# Reading a nanobody's interface with a bacterial ASCH domain protein

The starting design is a nanobody that lays its CDR3 loop across helices and loops of the target, a bacterial ASCH domain-containing protein, with CDR2 and part of the framework alongside.

Target sequence: MVAYNFKKQFVPLIEAGLKRQTIRAPRKRHTKPGEAIQLYTGMRTRACRKLVNPDPICISVEPLLMNDELGIKLDDRWLSQNALETLAVADGFSDWESCSRFFETVHGLPFQGVLIKWEPQEDNQ

Starting nanobody: QVQLVESGGGLVQAGGSLRLSCAASGRNLSNYAMGWFRQAPGKERESVAAINWRVDITHYADSVKGRFTISRDNSKNTVYLQMNSLKPEDTAVYYCAALRFVSSPTDPGESYWGQGTQVTVSS

Predicted structure:
Amino acid sequence: MVAYNFKKQFVPLIEAGLKRQTIRAPRKRHTKPGEAIQLYTGMRTRACRKLVNPDPICISVEPLLMNDELGIKLDDRWLSQNALETLAVADGFSDWESCSRFFETVHGLPFQGVLIKWEPQEDNQ
Amino acid sequence: QVQLVESGGGLVQAGGSLRLSCAASGRNLSNYAMGWFRQAPGKERESVAAINWRVDITHYADSVKGRFTISRDNSKNTVYLQMNSLKPEDTAVYYCAALRFVSSPTDPGESYWGQGTQVTVSS
């Protein structure tokens, strides 16, 4: 089971169910479709807490390339302008420009990674 | 300073309806997402419904889907929760929240919370 940590500014959006995806840099092991994932804030601190209970299920992991001039490529396709704005909002940003500036500042562009999406589980009755 | 004030709570029989309102003051929140949360005694606060500034993007908890409807009126700086077919397990304090989407790398991600309004559903 894979865990992901979130910065404070995204926490209310995740708890509200408005952010159900994350863009991550490559690492040794990411989640995969069908696997439960753990969503935390404050990992490795005394403020550590889980954001979604029960653990949500990963529904997709797609290779992602982000470029400030060309936008986002998912798998083998570049997104239209409308799809870029929709993805940025789904990721917790006001618009694509805000999203690209965030990634440029925090990670640098071009950025290569994965887009991970999840859905909540509701069988906890 | 932003203030959110919930109203419309009360006592209602199972199967009944209530409409909650959340009036915002201090600034225009048309570019915020709005959410309703609830907390029953001895339980953790849970998300109920949320709507973003585009109005066509909404979220509902599975436990309320088909019974509750979130809406907003930006001209009145107000968000609503229409609650139909109420059940005793809907009994809780309901909170309105304004949820900021990230607009810059240094955005603190502020959120604003109301004081809550009690909803009690008797069997």
């Amino acid at each position: 089971m894979v865990a992901y940590n979130f910065k404070k500014q995204f926490v209310p959006l995740i708890e509200a169910g408005l952010k159900r995806q994350t863009i991550r840099a490559p690492r040794k092991r990411h989640t995969k479709p069908g696997e439960a994932i753990q969503l935390y804030t404050g990992m490795r601190t005394r403020a550590c807490r889980k954001l979604v209970n029960p653990d949500p299920i990963c529904i997709s992991v797609e290779p992602l390339l982000m470029n400030d001039e060309l936008g986002i490529k998912l798998d083998d396709r570049w997104l239209s302008q409308n799809a870029l704005e929709t993805l940025a909002v789904a990721d917790g940003f006001s618009d694509w420009e805000s999203c690209s500036r965030f990634f440029e500042t925090v990670h640098g562009l071009p950025f290569q990674g994965v887009l991970i999406k999840w859905e909540p589980q509701e069988d906890n009755q | 300073q932003v203030q959110l004030v919930e109203s419309g709570g009360g006592l209602v029989q199972a199967g009944g309806s209530l409409r909650l309102s959340c009036a915002a003051s201090g600034r225009n929140l048309s570019n915020y997402a709005m959410g309703w949360f609830r907390q029953a005694p001895g339980k953790e606060r849970e998300s109920v419904a949320a709507i973003n500034w585009r109005v066509d993007i909404t979220h509902y908890a599975d436990s309320v889907k088909g019974r509750f409807t979130i809406s907003r009126d930006n001209s009145k700086n107000t968000v609503y929760l229409q609650m139909n077919s109420l059940k005793p397990e809907d009994t809780a304090v309901y909170y309105c929240a304004a949820l900021r989407f990230v607009s810059s790398p240094t955005d603190p991600g502020e959120s604003y919370w109301g004081q809550g309004t009690q909803v009690t559903v008797s069997s």

Numbering runs sequentially along each chain, not by an antibody scheme. All structures and binding changes here are predictions from modelled interfaces, not measurements.

In CDR3, Phe101 and Val102 lie against the target's loop around Phe93, and Pro105 meets the target's Phe102 and Thr105. Framework residues Phe37 and Ser47 cover the target's Ala16. Each trial modifies the baseline, the best design so far.

## The CDR3 loop

The binder's Gly109 skims the target's Gln9 and Pro12. What does Gly109Arg do? Computed binding goes down. Arginine only grazes Gln9, so it probably costs the loop glycine's flexibility for little return.

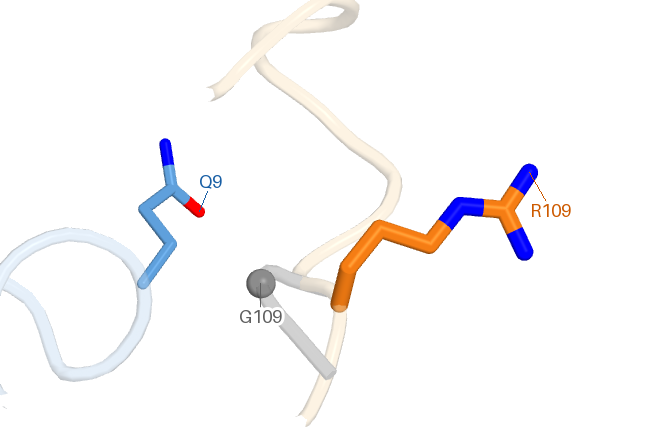
Gly109Arg beside the target's Gln9, with the old side chain gray, the new one orange and target residues blue. Throughout, dashed lines are the polar contacts of just the one model drawn; the text goes by what most predictions agree on, which may be fewer bonds.

The binder's Leu99 lightly touches the target's Pro12, Leu13, Ala16 and Leu18. Is there room for a charge, as in Leu99Glu? Computed binding drops sharply, and the model finds no reliable placement for the nanobody. These nonpolar neighbors probably cannot repay a carboxylate for the water it loses.

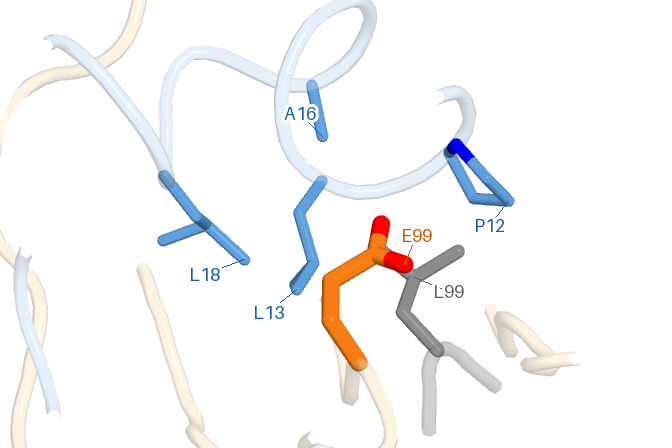
Leu99Glu near the target's Pro12, Leu13, Ala16 and Leu18.

The binder's Ser103 hydrogen-bonds through its backbone to the target's Ser98. How does a ring fare, in Ser103Tyr? Computed binding falls. Tyrosine rests against the target's Ser94, but the hydrogen bond is gone, perhaps because the added bulk displaces the backbone.

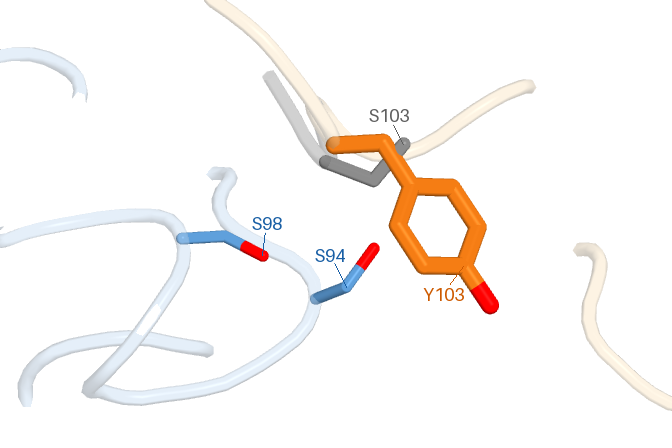
Ser103Tyr with the target's Ser94 and Ser98.

The binder's Phe101 nestles among the target's Leu13, Leu18, Val89, Gly92 and Phe93. Can Phe101Lys fill that space? Computed binding goes down. Lysine leaves those partners for the target's Ser94, although the binder's Val102 picks up the target's Phe102. A charged chain seems a poor match for this oily patch.

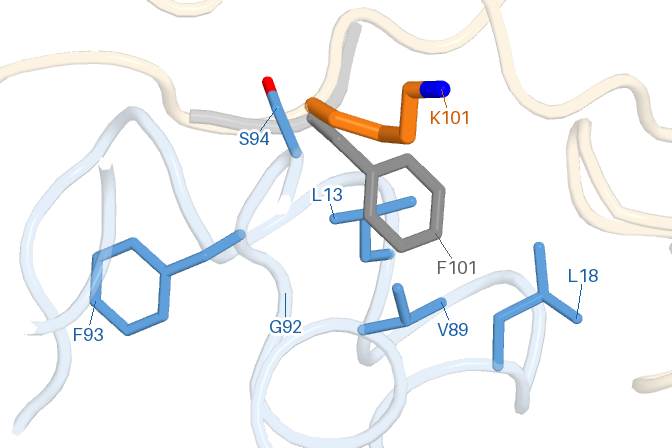
Phe101Lys with the target's Leu13, Leu18, Val89, Phe93 and Ser94.

Beside Phe101, the binder's Val102 contacts the target's Gln9, Phe10 and Phe93, while its backbone hydrogen-bonds to Gly92 and Ser94. The binder's Ser111 rests on the target's Pro12. What comes of Phe101Pro/Val102Thr/Ser103Thr/Ser111Ile, which also alters the serine bonded to the target's Ser98? Computed binding declines. Thr102 keeps most of valine's contacts, but Pro101 reaches only the target's Ser94, Thr103 loses the Ser98 bond and Ile111 merely brushes Pro12. The vacated patch is a plausible cause, though no swap is isolated.

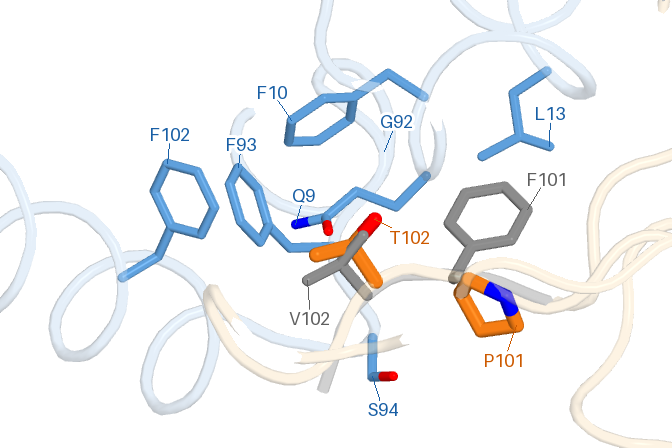
Val102Thr and Phe101Pro with the target's Gln9, Phe10, Leu13, Phe93 and Ser94.

What about Phe101Arg/Asp107Ser, replacing the ring in that patch and an aspartate that grazes the target's Gln9? Computed binding goes down steeply. Ser107 still grazes Gln9, while arginine, like lysine, abandons the patch for the target's Ser94. That loss likely matters, but the swaps cannot be separated.

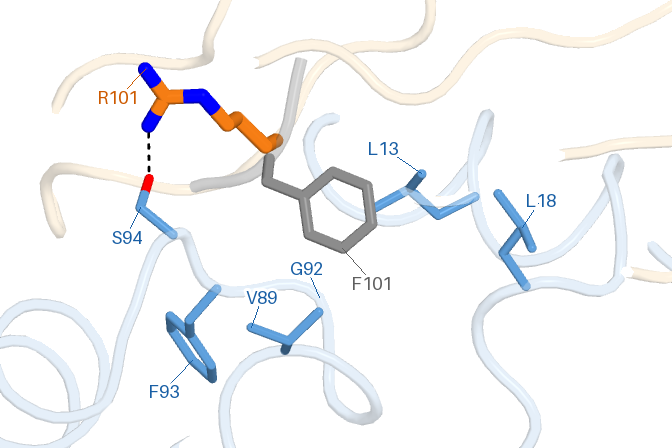
Phe101Arg with the target's Leu13, Leu18, Val89, Phe93 and Ser94.

The binder's Ser104 and Pro108 lightly touch the target's Phe102 and Gln9, respectively. How does Phe101Val/Ser104Asn/Pro108Leu/Ser111Thr fare, changing them along with the ring and the serine on Pro12? Computed binding is lower. Leu108 settles against the target's Gln9, but Thr111 loosens from Pro12, Val101 meets only Ser94, and Val102 loses a hydrogen bond to Ser94. Valine may be too short to replace the ring, though the other swaps could contribute.

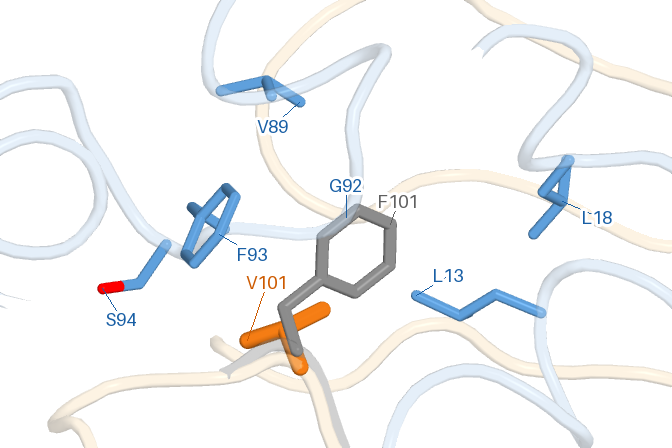
Phe101Val with the target's Leu13, Leu18, Val89, Phe93 and Ser94.

Would the patch around the binder's Phe101 accept a negative charge, with Phe101Asp? Computed binding plunges, leaving no dependable model of the complex. Aspartate is both short and costly to bury, which probably makes it doubly unsuitable.

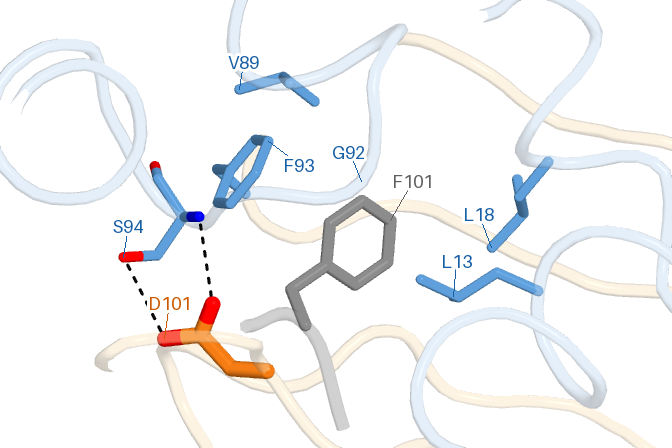
Phe101Asp with the target's Leu13, Leu18, Val89, Gly92 and Phe93.

Back at the binder's Ser103, bonded to the target's Ser98, what does Ser103Leu bring? Computed binding goes down. Leucine only skims the target's Ser94 and Ser98, and both that bond and one from Val102 to Ser94 disappear. Every larger residue tried here loses the Ser98 bond, suggesting a need for a compact side chain.

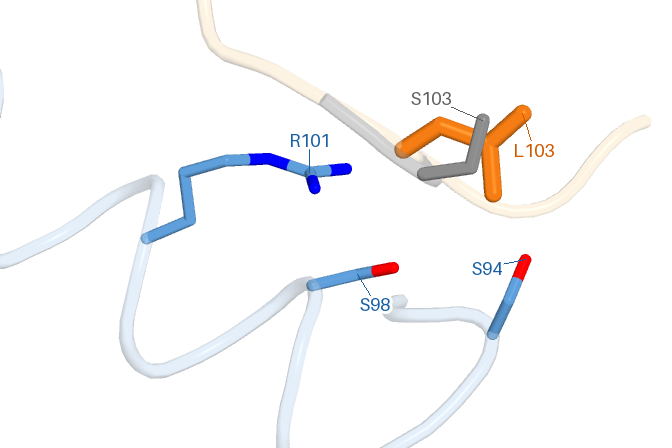
Ser103Leu with the target's Ser94, Ser98 and Arg101.

What happens when Val102Gly/Ser111Ala trims the binder's side chains facing the target's Phe10 and Phe93 and, further along, Pro12? Computed binding falls a long way, and the nanobody's position becomes uncertain. Glycine plausibly removes packing and loosens a hydrogen-bonded backbone, but the alanine may share responsibility.

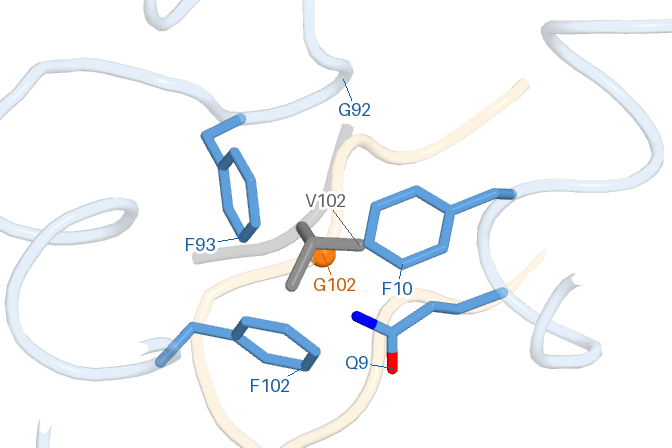
Val102Gly with the target's Gln9, Phe10, Gly92, Phe93 and Phe102.

## The CDR1 edge

The binder's Asn31 has no lasting contact with the target. Does Asn31Asp matter? Computed binding goes up, and the swap joins the baseline. Aspartate makes no lasting contact either. Elsewhere, the binder's Ala50 replaces Ser47 in packing against the target's Ala16, and Val55 gains the target's Thr86. The contacts offer no direct explanation.

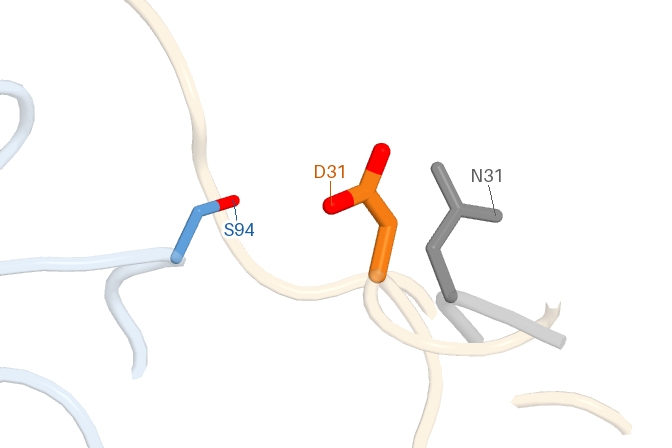
Asn31Asp with the target's Ser94.

## CDR2 and its CDR3 neighbors

The binder's Asn52 lies against the target's Leu18, and Val55 against the target's Thr86 and Val89. What follows from Asn52Met/Val55Ile? Computed binding rises, and both swaps carry forward. Met52 spans the target's Leu13, Leu18 and Val89, while Ile55 adds Ala90, although the binder's Arg54 lets go of Val89. Together, the larger nonpolar side chains probably cover this hydrophobic surface more fully.

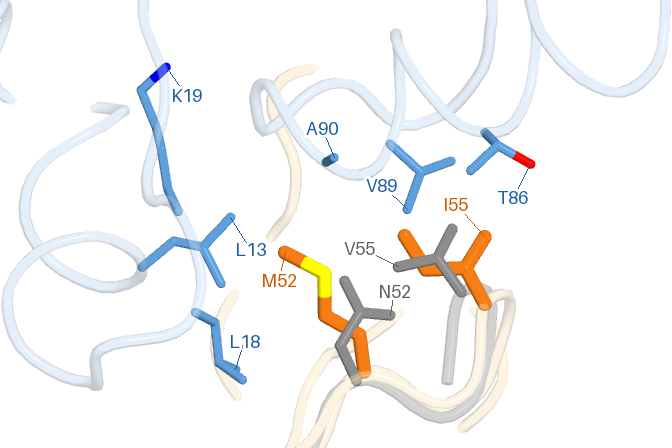
Asn52Met and Val55Ile with the target's Leu13, Leu18, Thr86, Val89 and Ala90.

The binder's Arg54 hydrogen-bonds to the target's Ser94 backbone, and Ile57 brushes Leu18 and Ala90. In CDR3, Leu99 now sits on the target's Pro12 and Leu13, and Arg100 grazes Leu13. How does Arg54Lys/Ile57Leu/Leu99Ile/Arg100Lys compare? Computed binding goes up, making this the baseline. Lys54 keeps the bond and adds the target's Val89, Leu57 closes on Leu18, and Ile99 and Lys100 keep their predecessors' contacts. The binder's Asp107 gains a backbone hydrogen bond to the target's Gln9, while Met52 and Phe101 lose Leu13. The gain may reflect a better fit with the same chemistry, but no single swap can be credited.

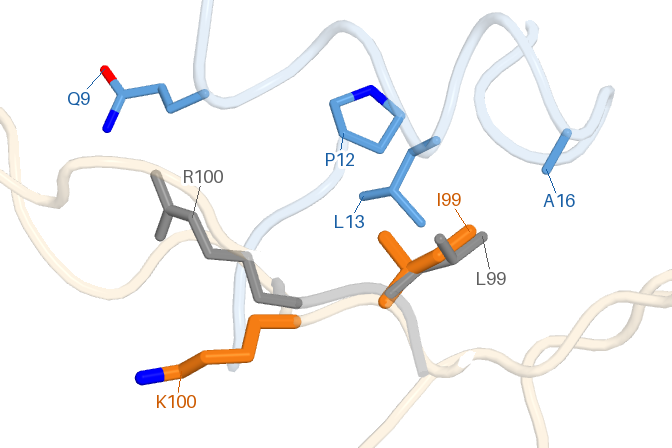
Leu99Ile and Arg100Lys with the target's Gln9, Pro12, Leu13 and Ala16.

The binder's Ile51 skims the target's Leu18, and Phe101 now contacts Val89, Gly92, Phe93 and Ser94. What does Ile51Met/Phe101Tyr change? Computed binding holds about level, so the baseline stays. Met51 remains peripheral, and tyrosine keeps the ring's partners except Gly92, suggesting that either aromatic side chain fits.

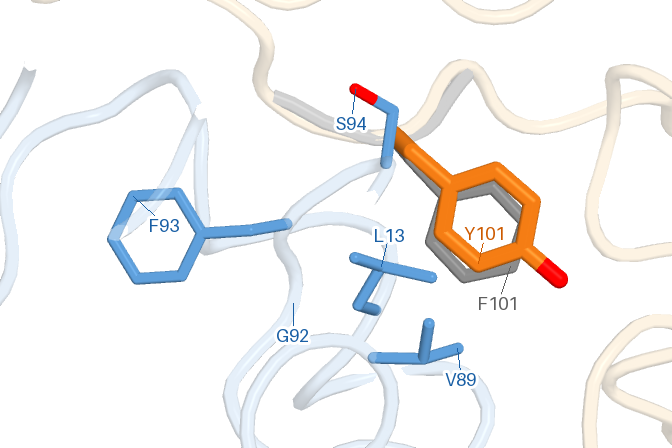
Phe101Tyr with the target's Leu13, Val89, Gly92, Phe93 and Ser94.

The binder's Ala50 touches the target's Ala16 and Leu18, and Met52 covers Leu18, Val89 and Ala90. Lys54 holds the target's Val89 and Ser94, and Val102 still faces Gln9, Phe10 and Phe93. Where does Ala50Tyr/Met52Leu/Lys54Tyr/Val102Gln lead? Computed binding goes down sharply. Gln102 forms hydrogen bonds with the target's Gln9, but the nanobody shifts: Leu52 only grazes Val89, Ser47 loses Ala16 and Ile55 loses Thr86. The new rings may crowd CDR2, though the cause is not isolated.

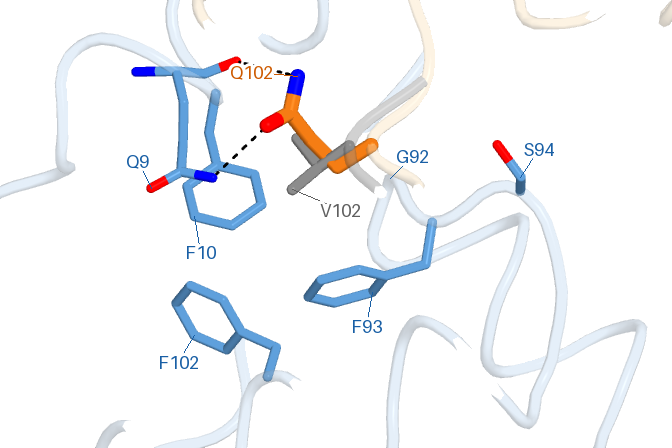
Val102Gln with the target's Gln9, Phe10, Gly92, Phe93, Ser94 and Phe102.

## The whole interface

The best design carries Asn31Asp/Asn52Met/Arg54Lys/Val55Ile/Ile57Leu/Leu99Ile/Arg100Lys. Its computed binding is far above the start's, and its interface is confidently modelled.

Final nanobody: QVQLVESGGGLVQAGGSLRLSCAASGRNLSDYAMGWFRQAPGKERESVAAIMWKIDLTHYADSVKGRFTISRDNSKNTVYLQMNSLKPEDTAVYYCAAIKFVSSPTDPGESYWGQGTQVTVSS

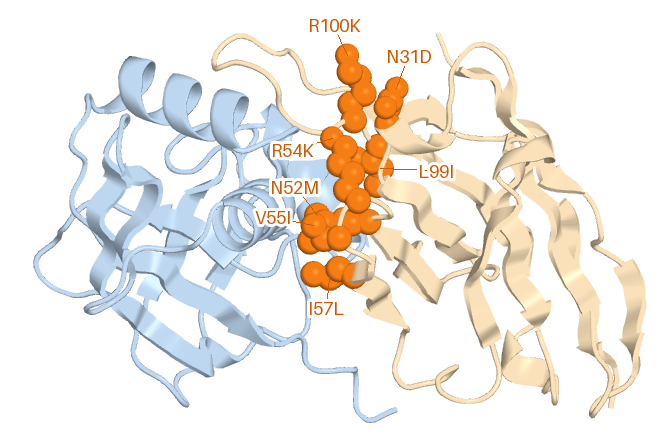
The final complex, with the target pale blue, the binder pale orange and the changed side chains as orange spheres.

The predictions favor nonpolar coverage of the target's Leu18, Val89, Ala90 and Phe93. That means an aromatic ring at binder position 101, supported by Met52, Ile55 and Leu57, with leucine or isoleucine at 99 against the target's Pro12 and Leu13. They favor keeping the binder's Val102, whose backbone bonds to the target's Gly92 and Ser94, a small serine at 103 and glycine at 109. Lys54, bonded to the target's Ser94, and Asp31 also belong to the favored set.

They argue against acid at binder position 99, charged or small residues at 101, and bulk at 103. Less certainly, since these came in combinations, they discourage glycine at 102 and large rings at 50 and 54.